# Side-chain requirements of a minibinder against an Evansella aspartyl protease

The target was an aspartyl protease from Evansella, possibly a single domain of the full protein. Its binding site comprised several strands, their adjoining loops and the amino terminus.

Target sequence: MKSLRIDGGYLLTEMTVYINGQPLKLNRVLVDTCATHSKLSIQRLVENGITLSEASTMEVPYVMNASSLSVGPLKIIDFPLEVKKLQDANLDGVLGLDFLKKVGAKINLDAMTLSGSRVI

Starting binder sequence: QKYNISEKEYNRAHDKYSPLFEEAYAVLEIKGSSAEQERLDKLYDRIIFAASDKKIKSLLGKFEKRLQNNPENALEIIMKFAADAEKLLQ

Computed backbone of the complex, before any changes:
């Protein structure tokens, strides 16, 4: 179970991803049941020193593999993330249906929590 | 905030202790306040990154045992654990 918050009309949480052996902590991650694919902000990757190949950054959609992705006690191994410039520069990432379905997500808006039923 | 823990060590600690924290969160969802939930939530990653430390391991072992043996006092046990963990992590 992980705490959620509403800020600026967004349902937000935090996550940790490992990309290229480096942990990246993201504090403004949108929980979006209307997004098919989970996403990372290009700007946050660059600001955290994650190197992108020039050929990879020219392709759309650009995808990076998170060797692990954790949302509190929820964890997925080997998870693909679309890397793009997000429309809202204040967002660090998006957790879409691909993540939410895979963990068997339960969103409790009364308790403001995200939990999973299939991943330990 | 040390990044000296390897990804393998992080994943091992996460897999080992996430069930214990899910048990604690289930108690807090029913009996805990929003502030108590947030307090434990803020600690999770710090504890996982520090899980190789002898004092943190001992605290986690003690917490697990107490929670298993005294489910009727679970809220108090969880909040004691949170306080002790905050002290060790500072």
């Amino acid at each position: 179970m992980k705490s959620l918050r509403i800020d600026g009309g967004y349902l937000l949480t935090e996550m940790t991803v490992y990309i290229n052996g480096q942990p990246l902590k993201l504090n403004r991650v949108l929980v979006d049941t209307c997004a098919t694919h989970s996403k990372l902000s290009i700007q946050r990757l660059v600001e955290n020193g994650i190197t992108l190949s020039e050929a990879s950054t020219m392709e759309v959609p650009y995808v990076m593999n998170a060797s692990s992705l954790s949302v509190g006690p929820l964890k997925i191994i080997d998870f693909p993330l679309e890397v793009k410039k997000l429309q809202d520069a204040n967002l660090d990432g998006v957790l879409g249906l691909d993540f939410l379905k895979k963990v068997g997500a339960k969103i409790n808006l009364d308790a403001m929590t995200l939990s999973g039923s299939r991943v330990i | 905030q040390k990044y000296n823990i390897s990804e393998k060590e992080y994943n091992r600690a996460h897999d080992k202790y996430s069930p214990l924290f899910e048990e604690a969160y289930a108690v807090l969802e029913i009996k805990g306040s929003s502030a108590e939930q947030e307090r434990l939530d803020k600690l999770y990653d710090r504890i996982i990154f520090a899980a190789s430390d002898k004092k943190i391991k001992s605290l986690l072992g003690k917490f697990e045992k107490r929670l298993q043996n005294n489910p009727e006092n679970a809220l108090e046990i969880i909040m004691k654990f949170a306080a002790d963990a905050e002290k060790l992590l500072q």

The 90-residue binder met this surface mainly through two helices. Helix 1 ran from target Y18 past K75 and P73 to M1, while helix 2 met target K2, S3, G72 and P73. Below, residues belong to the binder unless assigned to the target. All structures and binding effects were inferred by computation, and none was measured. Each variant was built on the best design so far and compared with it.

## 1. Y44→F

Y44, in helix 2, rested against target G72 and P73. The calculation strongly favored phenylalanine, which was carried forward. F44 kept the same contacts, suggesting that the ring suited this nonpolar loop surface while the hydroxyl had been costly to bury.

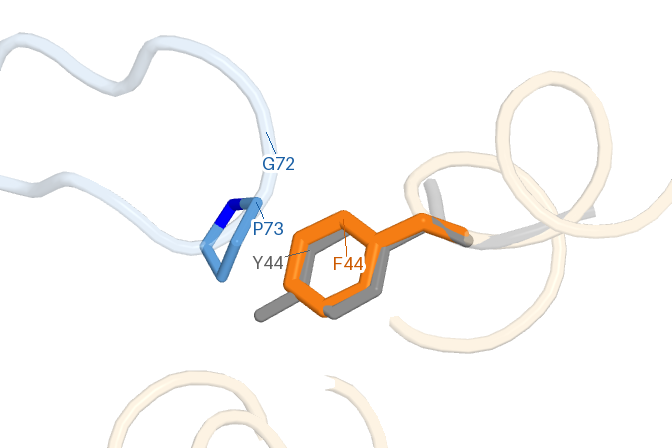
Y44→F, with the old side chain gray, the new one orange, and target G72 and P73 blue. Here and below, any dashes link polar atoms that lie close in one sampled model; only those that persist from model to model count as bonds in the text.

## 2. Y10→H/N11→M/E22→F/F49→W

In helix 1, Y10, N11 and E22 hydrogen-bonded to target S70, K75 and M1, respectively; in helix 2, F49 covered target T16 and P23. The model judged this variant far less likely to bind and could not place it reliably. Lost hydrogen bonds or added bulk may have been responsible.

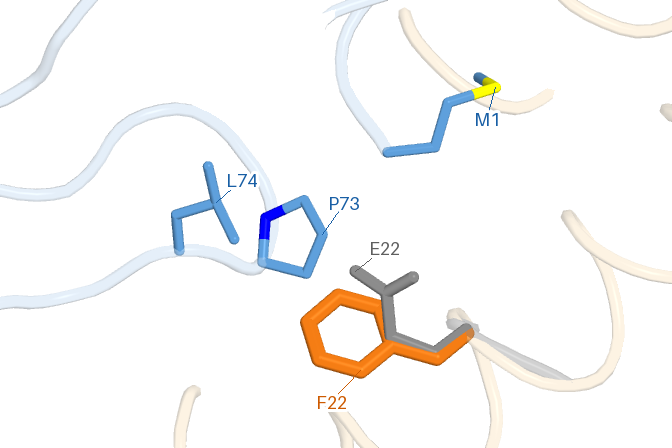
E22→F near target M1, P73 and L74, overlaid on the earlier pose.

## 3. A26→Q

A26, in helix 1, had no persistent contact with the target. Predicted binding was essentially unchanged, and the variant was not kept. Glutamine likewise found no lasting partner.

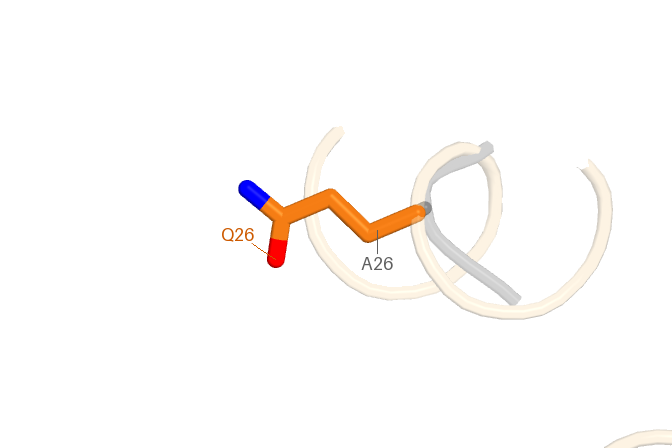
A26→Q, with no target residue near enough to show.

## 4. E7→M

E7, early in helix 1, lay against target Y18 and hydrogen-bonded to target S67. Methionine was strongly disfavored by the calculation, and no dependable binding mode emerged. Although similar in length, it lacks the carboxylate that probably anchored this end of the helix.

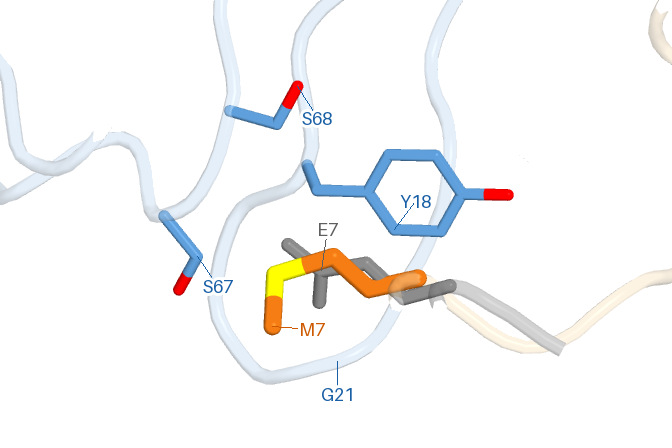
E7→M beside target Y18 and S67.

## 5. S6→M/F44→D/F49→D

Loop residue S6 grazed target Y18, while F44 and F49 covered target P73 and P23, respectively. Binding became much less likely in the model, with the binder's position uncertain. Placing charges against nonpolar proline rings plausibly contributed, although neither aspartate was tested alone.

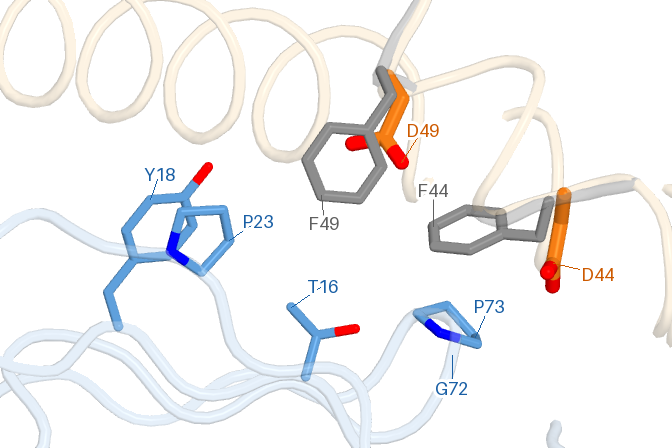
F44→D/F49→D near target T16, P23, G72 and P73, overlaid on the earlier pose.

## 6. Y10→F/E38→D/D45→E

Y10 touched target Y18 and hydrogen-bonded to target S70. In helix 2, E38 brushed target S3, and D45 formed a salt bridge with target K25. The calculation favored this variant, which became the best design so far.

F10 stayed against target Y18 without the hydrogen bond, D38 remained peripheral, and E45 kept the salt bridge while adding a hydrogen bond to target T16. The less polar ring or the longer acid could explain the gain.

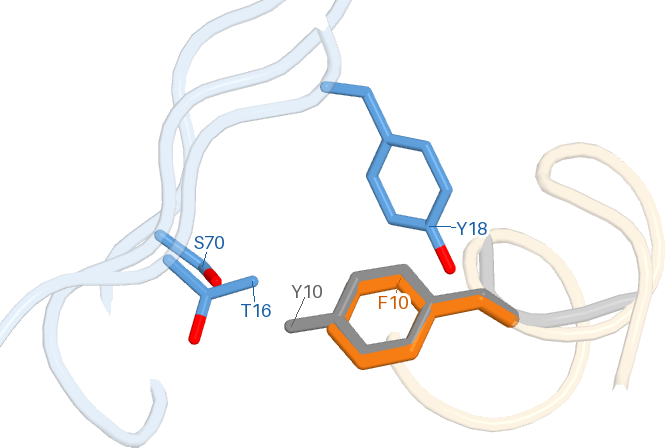
Y10→F beside target T16, Y18 and S70.

## 7. S18→A/A26→Q/E29→L/E45→D

Along helix 1, S18 lay against target P73, A26 had no lasting partner, and E29 skimmed target N108. E45 engaged target T16 and K25. By the model, the variant was more likely to bind, and all four substitutions were carried forward.

A18 still met target P73, L29 settled against target M1, and Q26 remained free. D45 kept the salt bridge but lost the bond to target T16. Elsewhere, E22 gained packing against target M1, and D41 gained a hydrogen bond to target S3. Better nonpolar matching at positions 18 and 29 was a plausible cause, though neither was isolated.

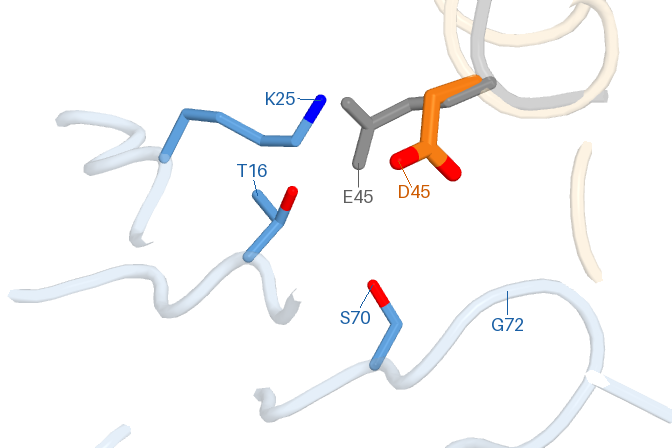
E45→D beside target T16 and K25.

## 8. E7→A

E7 still contacted target Y18 and S67. Shortening it to alanine made predicted binding far less likely and left the complex poorly defined. Since methionine had also fared badly, the glutamate's polar tip appeared important.

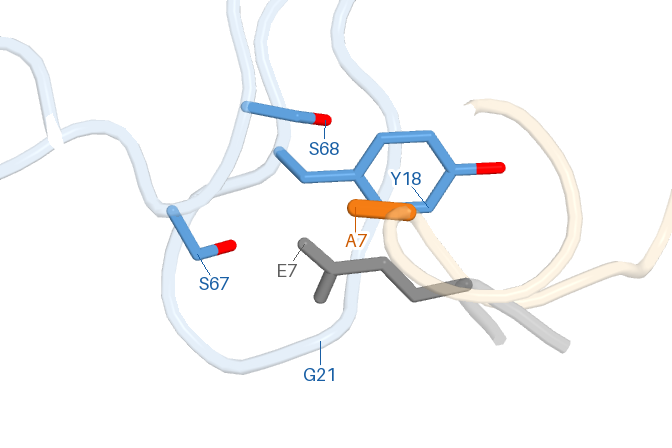
E7→A near target Y18 and S67, overlaid on the earlier pose.

## 9. F10→Y/H14→S/L29→A

F10 met target Y18, and L29 met target M1. Between them, H14 hydrogen-bonded to the backbone of target G72 and lay against target P73 and K75. The calculation heavily disfavored the combination and gave no reliable placement. Serine and alanine were probably too short to preserve the original contacts.

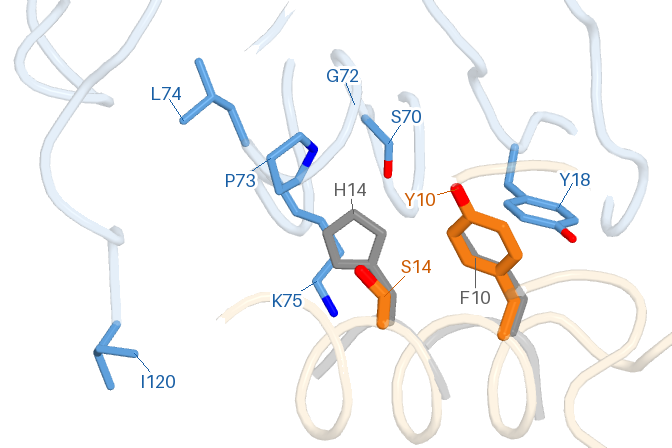
F10→Y/H14→S near target Y18, G72, P73 and K75.

## 10. E7→A/E22→D/Y25→M

E7 bonded to target S67, while E22 and Y25, farther along helix 1, both pressed against target M1 and P73. This variant was much less likely to bind, by the model, and its orientation was unresolved. E7→A had been damaging alone, so little could be inferred about the other substitutions.

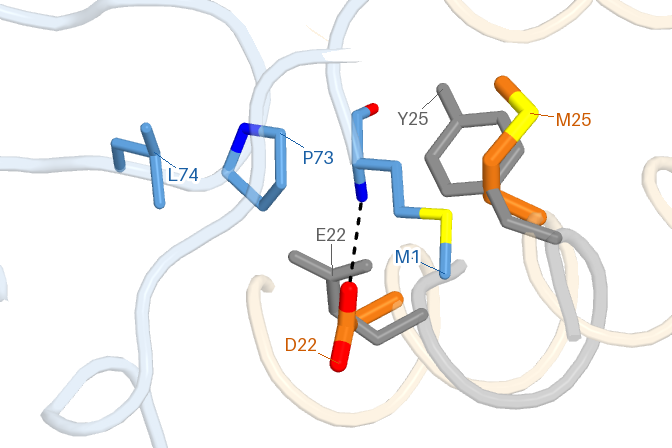
E22→D/Y25→M beside target M1, P73 and L74.

## 11. A83→S

A83 sat in helix 4 without a stable target contact. The calculation was indifferent to serine, and alanine was retained. The added hydroxyl did not engage the target either.

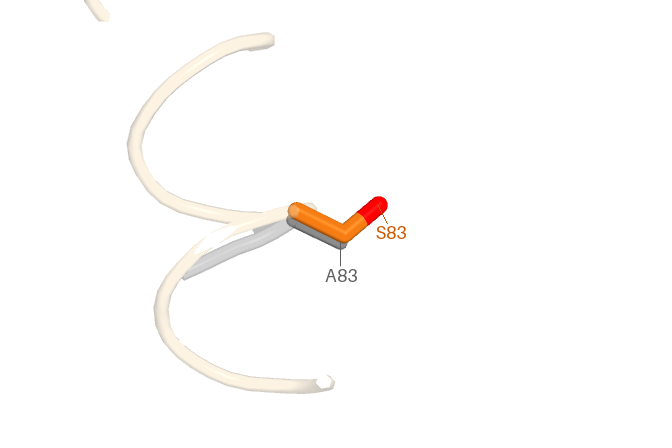
A83→S, with no target residue within drawing range.

## 12. D15→P/E22→I/D41→S/D45→F

D15, D41 and D45 formed salt bridges with target K75, K2 and K25, respectively, and E22 bonded to the backbone of target M1. Replacing these acids was strongly disfavored by the calculation, which found no convincing complex. Lost charge pairing was a likely cause, and proline may also have distorted helix 1.

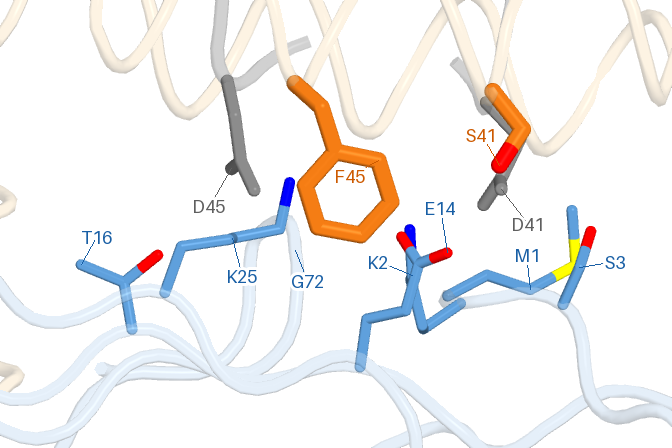
D41→S/D45→F near target K2, S3 and K25, overlaid on the earlier pose.

## 13. I5→W/E7→F/H14→Y/F44→W

Loop residue I5 lightly touched target Y18, E7 engaged target Y18 and S67, and H14 and F44 flanked target P73. Modelled binding became far less likely, with no settled arrangement. Losing E7 may have sufficed, although the larger rings could also have crowded the target loop.

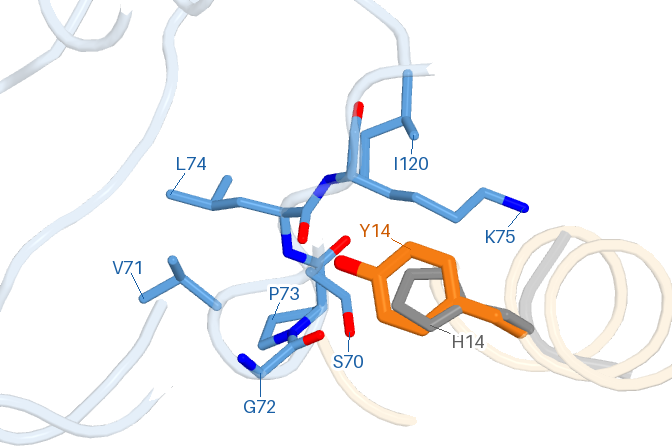
H14→Y near target G72, P73 and K75, overlaid on the earlier pose.

## 14. E7→T/E22→Y/L29→W/F44→A

E7 bonded to target S67, E22 and L29 met target M1, and F44 covered target G72 and P73. The calculation disfavored this set by a wide margin, leaving its contacts uncertain. Threonine probably lacked glutamate's reach as well as its charge, and alanine could hardly replace a ring.

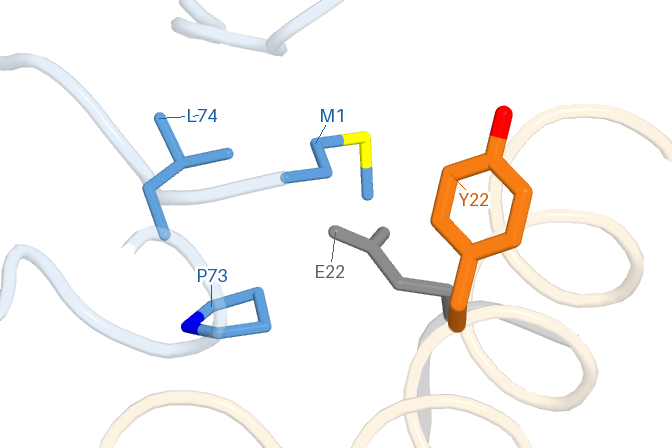
E22→Y near target M1, P73 and L74, overlaid on the earlier pose.

## 15. H14→F/E22→D/L29→A/F44→Y

H14 and F44 contacted target G72 and P73, while E22 and L29 contacted target M1. The model rated binding much less likely and offered no trustworthy geometry. F44→Y reversed an earlier gain, and phenylalanine cannot reproduce histidine's side-chain hydrogen bonding; either could have contributed.

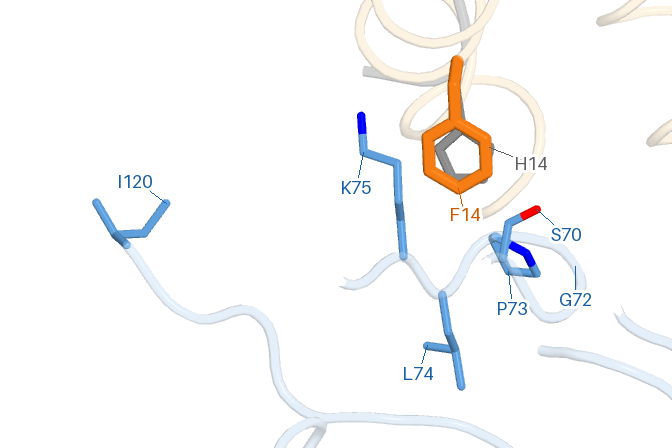
H14→F beside target G72, P73 and K75.

## 16. E7→R/D15→M/F44→V

E7 bonded to target S67, D15 paired with target K75, and F44 lay over target P73. The variant was sharply disfavored by the calculation and could not be positioned with confidence. Charge reversal, a lost salt bridge and reduced loop coverage were all possible causes.

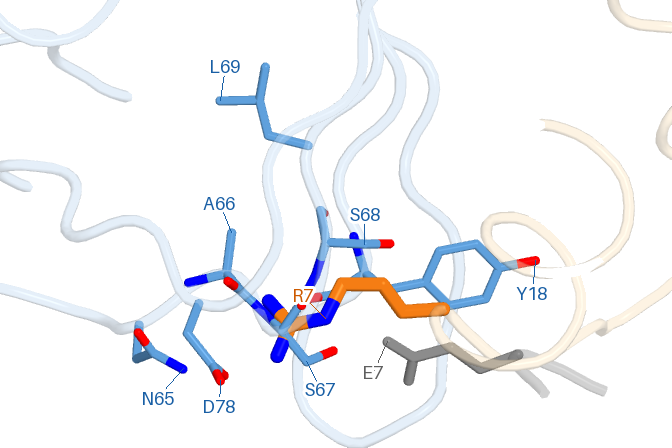
E7→R near target Y18, S67 and D78, overlaid on the earlier pose.

## 17. E7→Q/E22→M/F49→M

E7 and E22 hydrogen-bonded to target S67 and M1, respectively, and F49 rested on target T16 and P23. Binding was predicted to be far less likely, and no clear interface emerged. Glutamine keeps glutamate's shape, so charge may have mattered at position 7, but the accompanying substitutions prevented a firm conclusion.

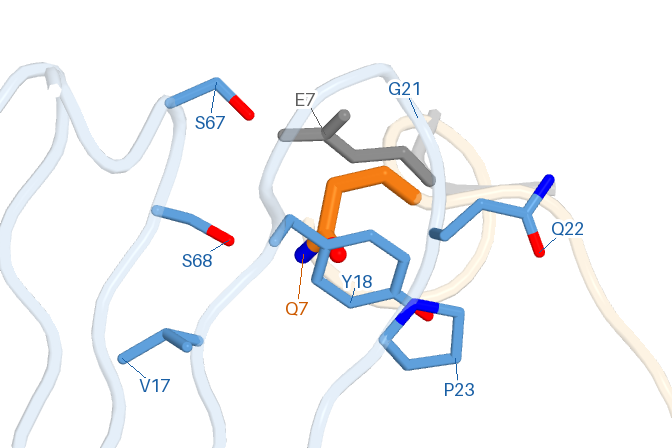
E7→Q near target Y18 and S67, overlaid on the earlier pose.

## 18. D41→H

D41 formed a salt bridge with target K2 and hydrogen-bonded to the backbone and side chain of target S3. The calculation strongly disfavored histidine and yielded no reliable pose. A bulkier, mostly neutral ring presumably could not reproduce the compact carboxylate's interactions.

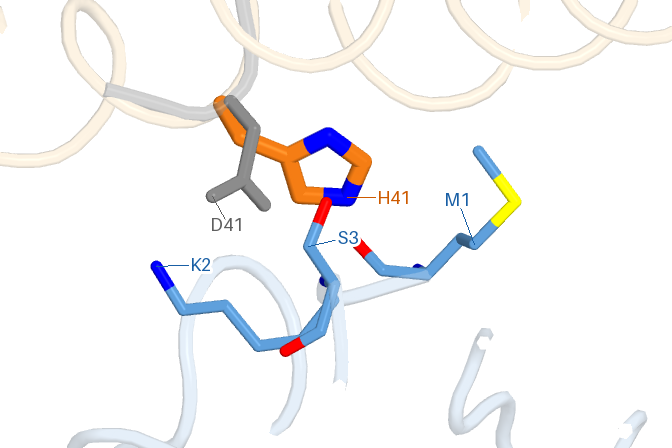
D41→H near target M1, K2 and S3, overlaid on the earlier pose.

## 19. A18→I/Y25→T/D41→G/F49→W

A18 and Y25 touched target P73, D41 held target K2 and S3, and F49 covered target T16 and P23. By the model, this variant was much less likely to bind, and its placement was ambiguous. Removing D41 was a plausible cause, possibly compounded by altered packing around the target prolines.

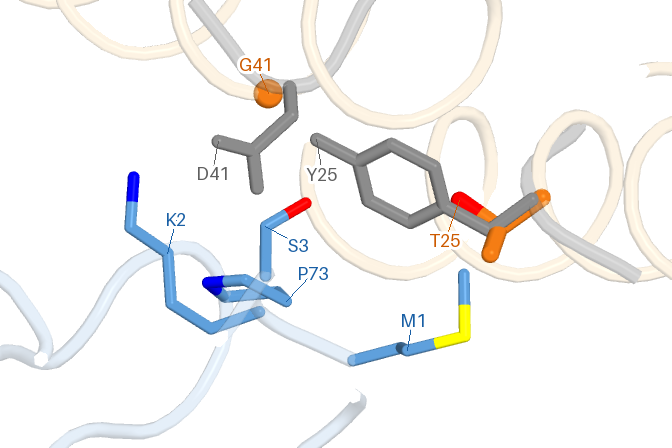
Y25→T/D41→G near target M1, K2, S3 and P73, overlaid on the earlier pose.

## The final design and the target's preferences

Variant 7 was the best overall, and the calculation strongly favored it over the start. It carried Y10→F/S18→A/A26→Q/E29→L/E38→D/Y44→F, and its interface was predicted with confidence.

Final binder sequence: QKYNISEKEFNRAHDKYAPLFEEAYQVLLIKGSSAEQDRLDKLFDRIIFAASDKKIKSLLGKFEKRLQNNPENALEIIMKFAADAEKLLQ

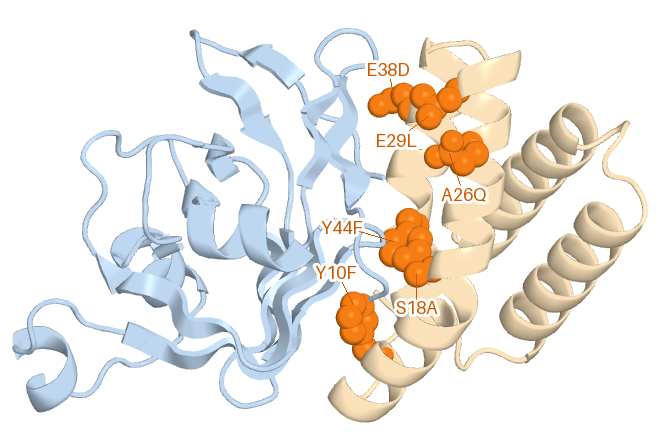
The final complex, with the target pale blue, the binder pale orange, and side chains that differ from the start as orange spheres.

The predictions favored largely nonpolar coverage of target G72, P73 and M1. Phenylalanine at position 44 was the only improvement isolated by a single substitution. A18, Y25 and L29 extended that surface, F10 covered target Y18, and F49 covered target T16 and P23, although these positions were varied only in combination.

Around this packing, the predictions favored keeping the polar anchors. The evidence was clearest for glutamate at position 7, facing target S67, and aspartate at position 41, facing target K2 and S3. Combined substitutions gave weaker support to the acids D15 and D45 opposite target lysines, and to hydrogen bonding by N11, H14 and E22. By the model, a binder should avoid replacing E7 or D41 or restoring the hydroxyl at position 44, and probably also avoid charged or much smaller side chains where phenylalanines cover the target prolines.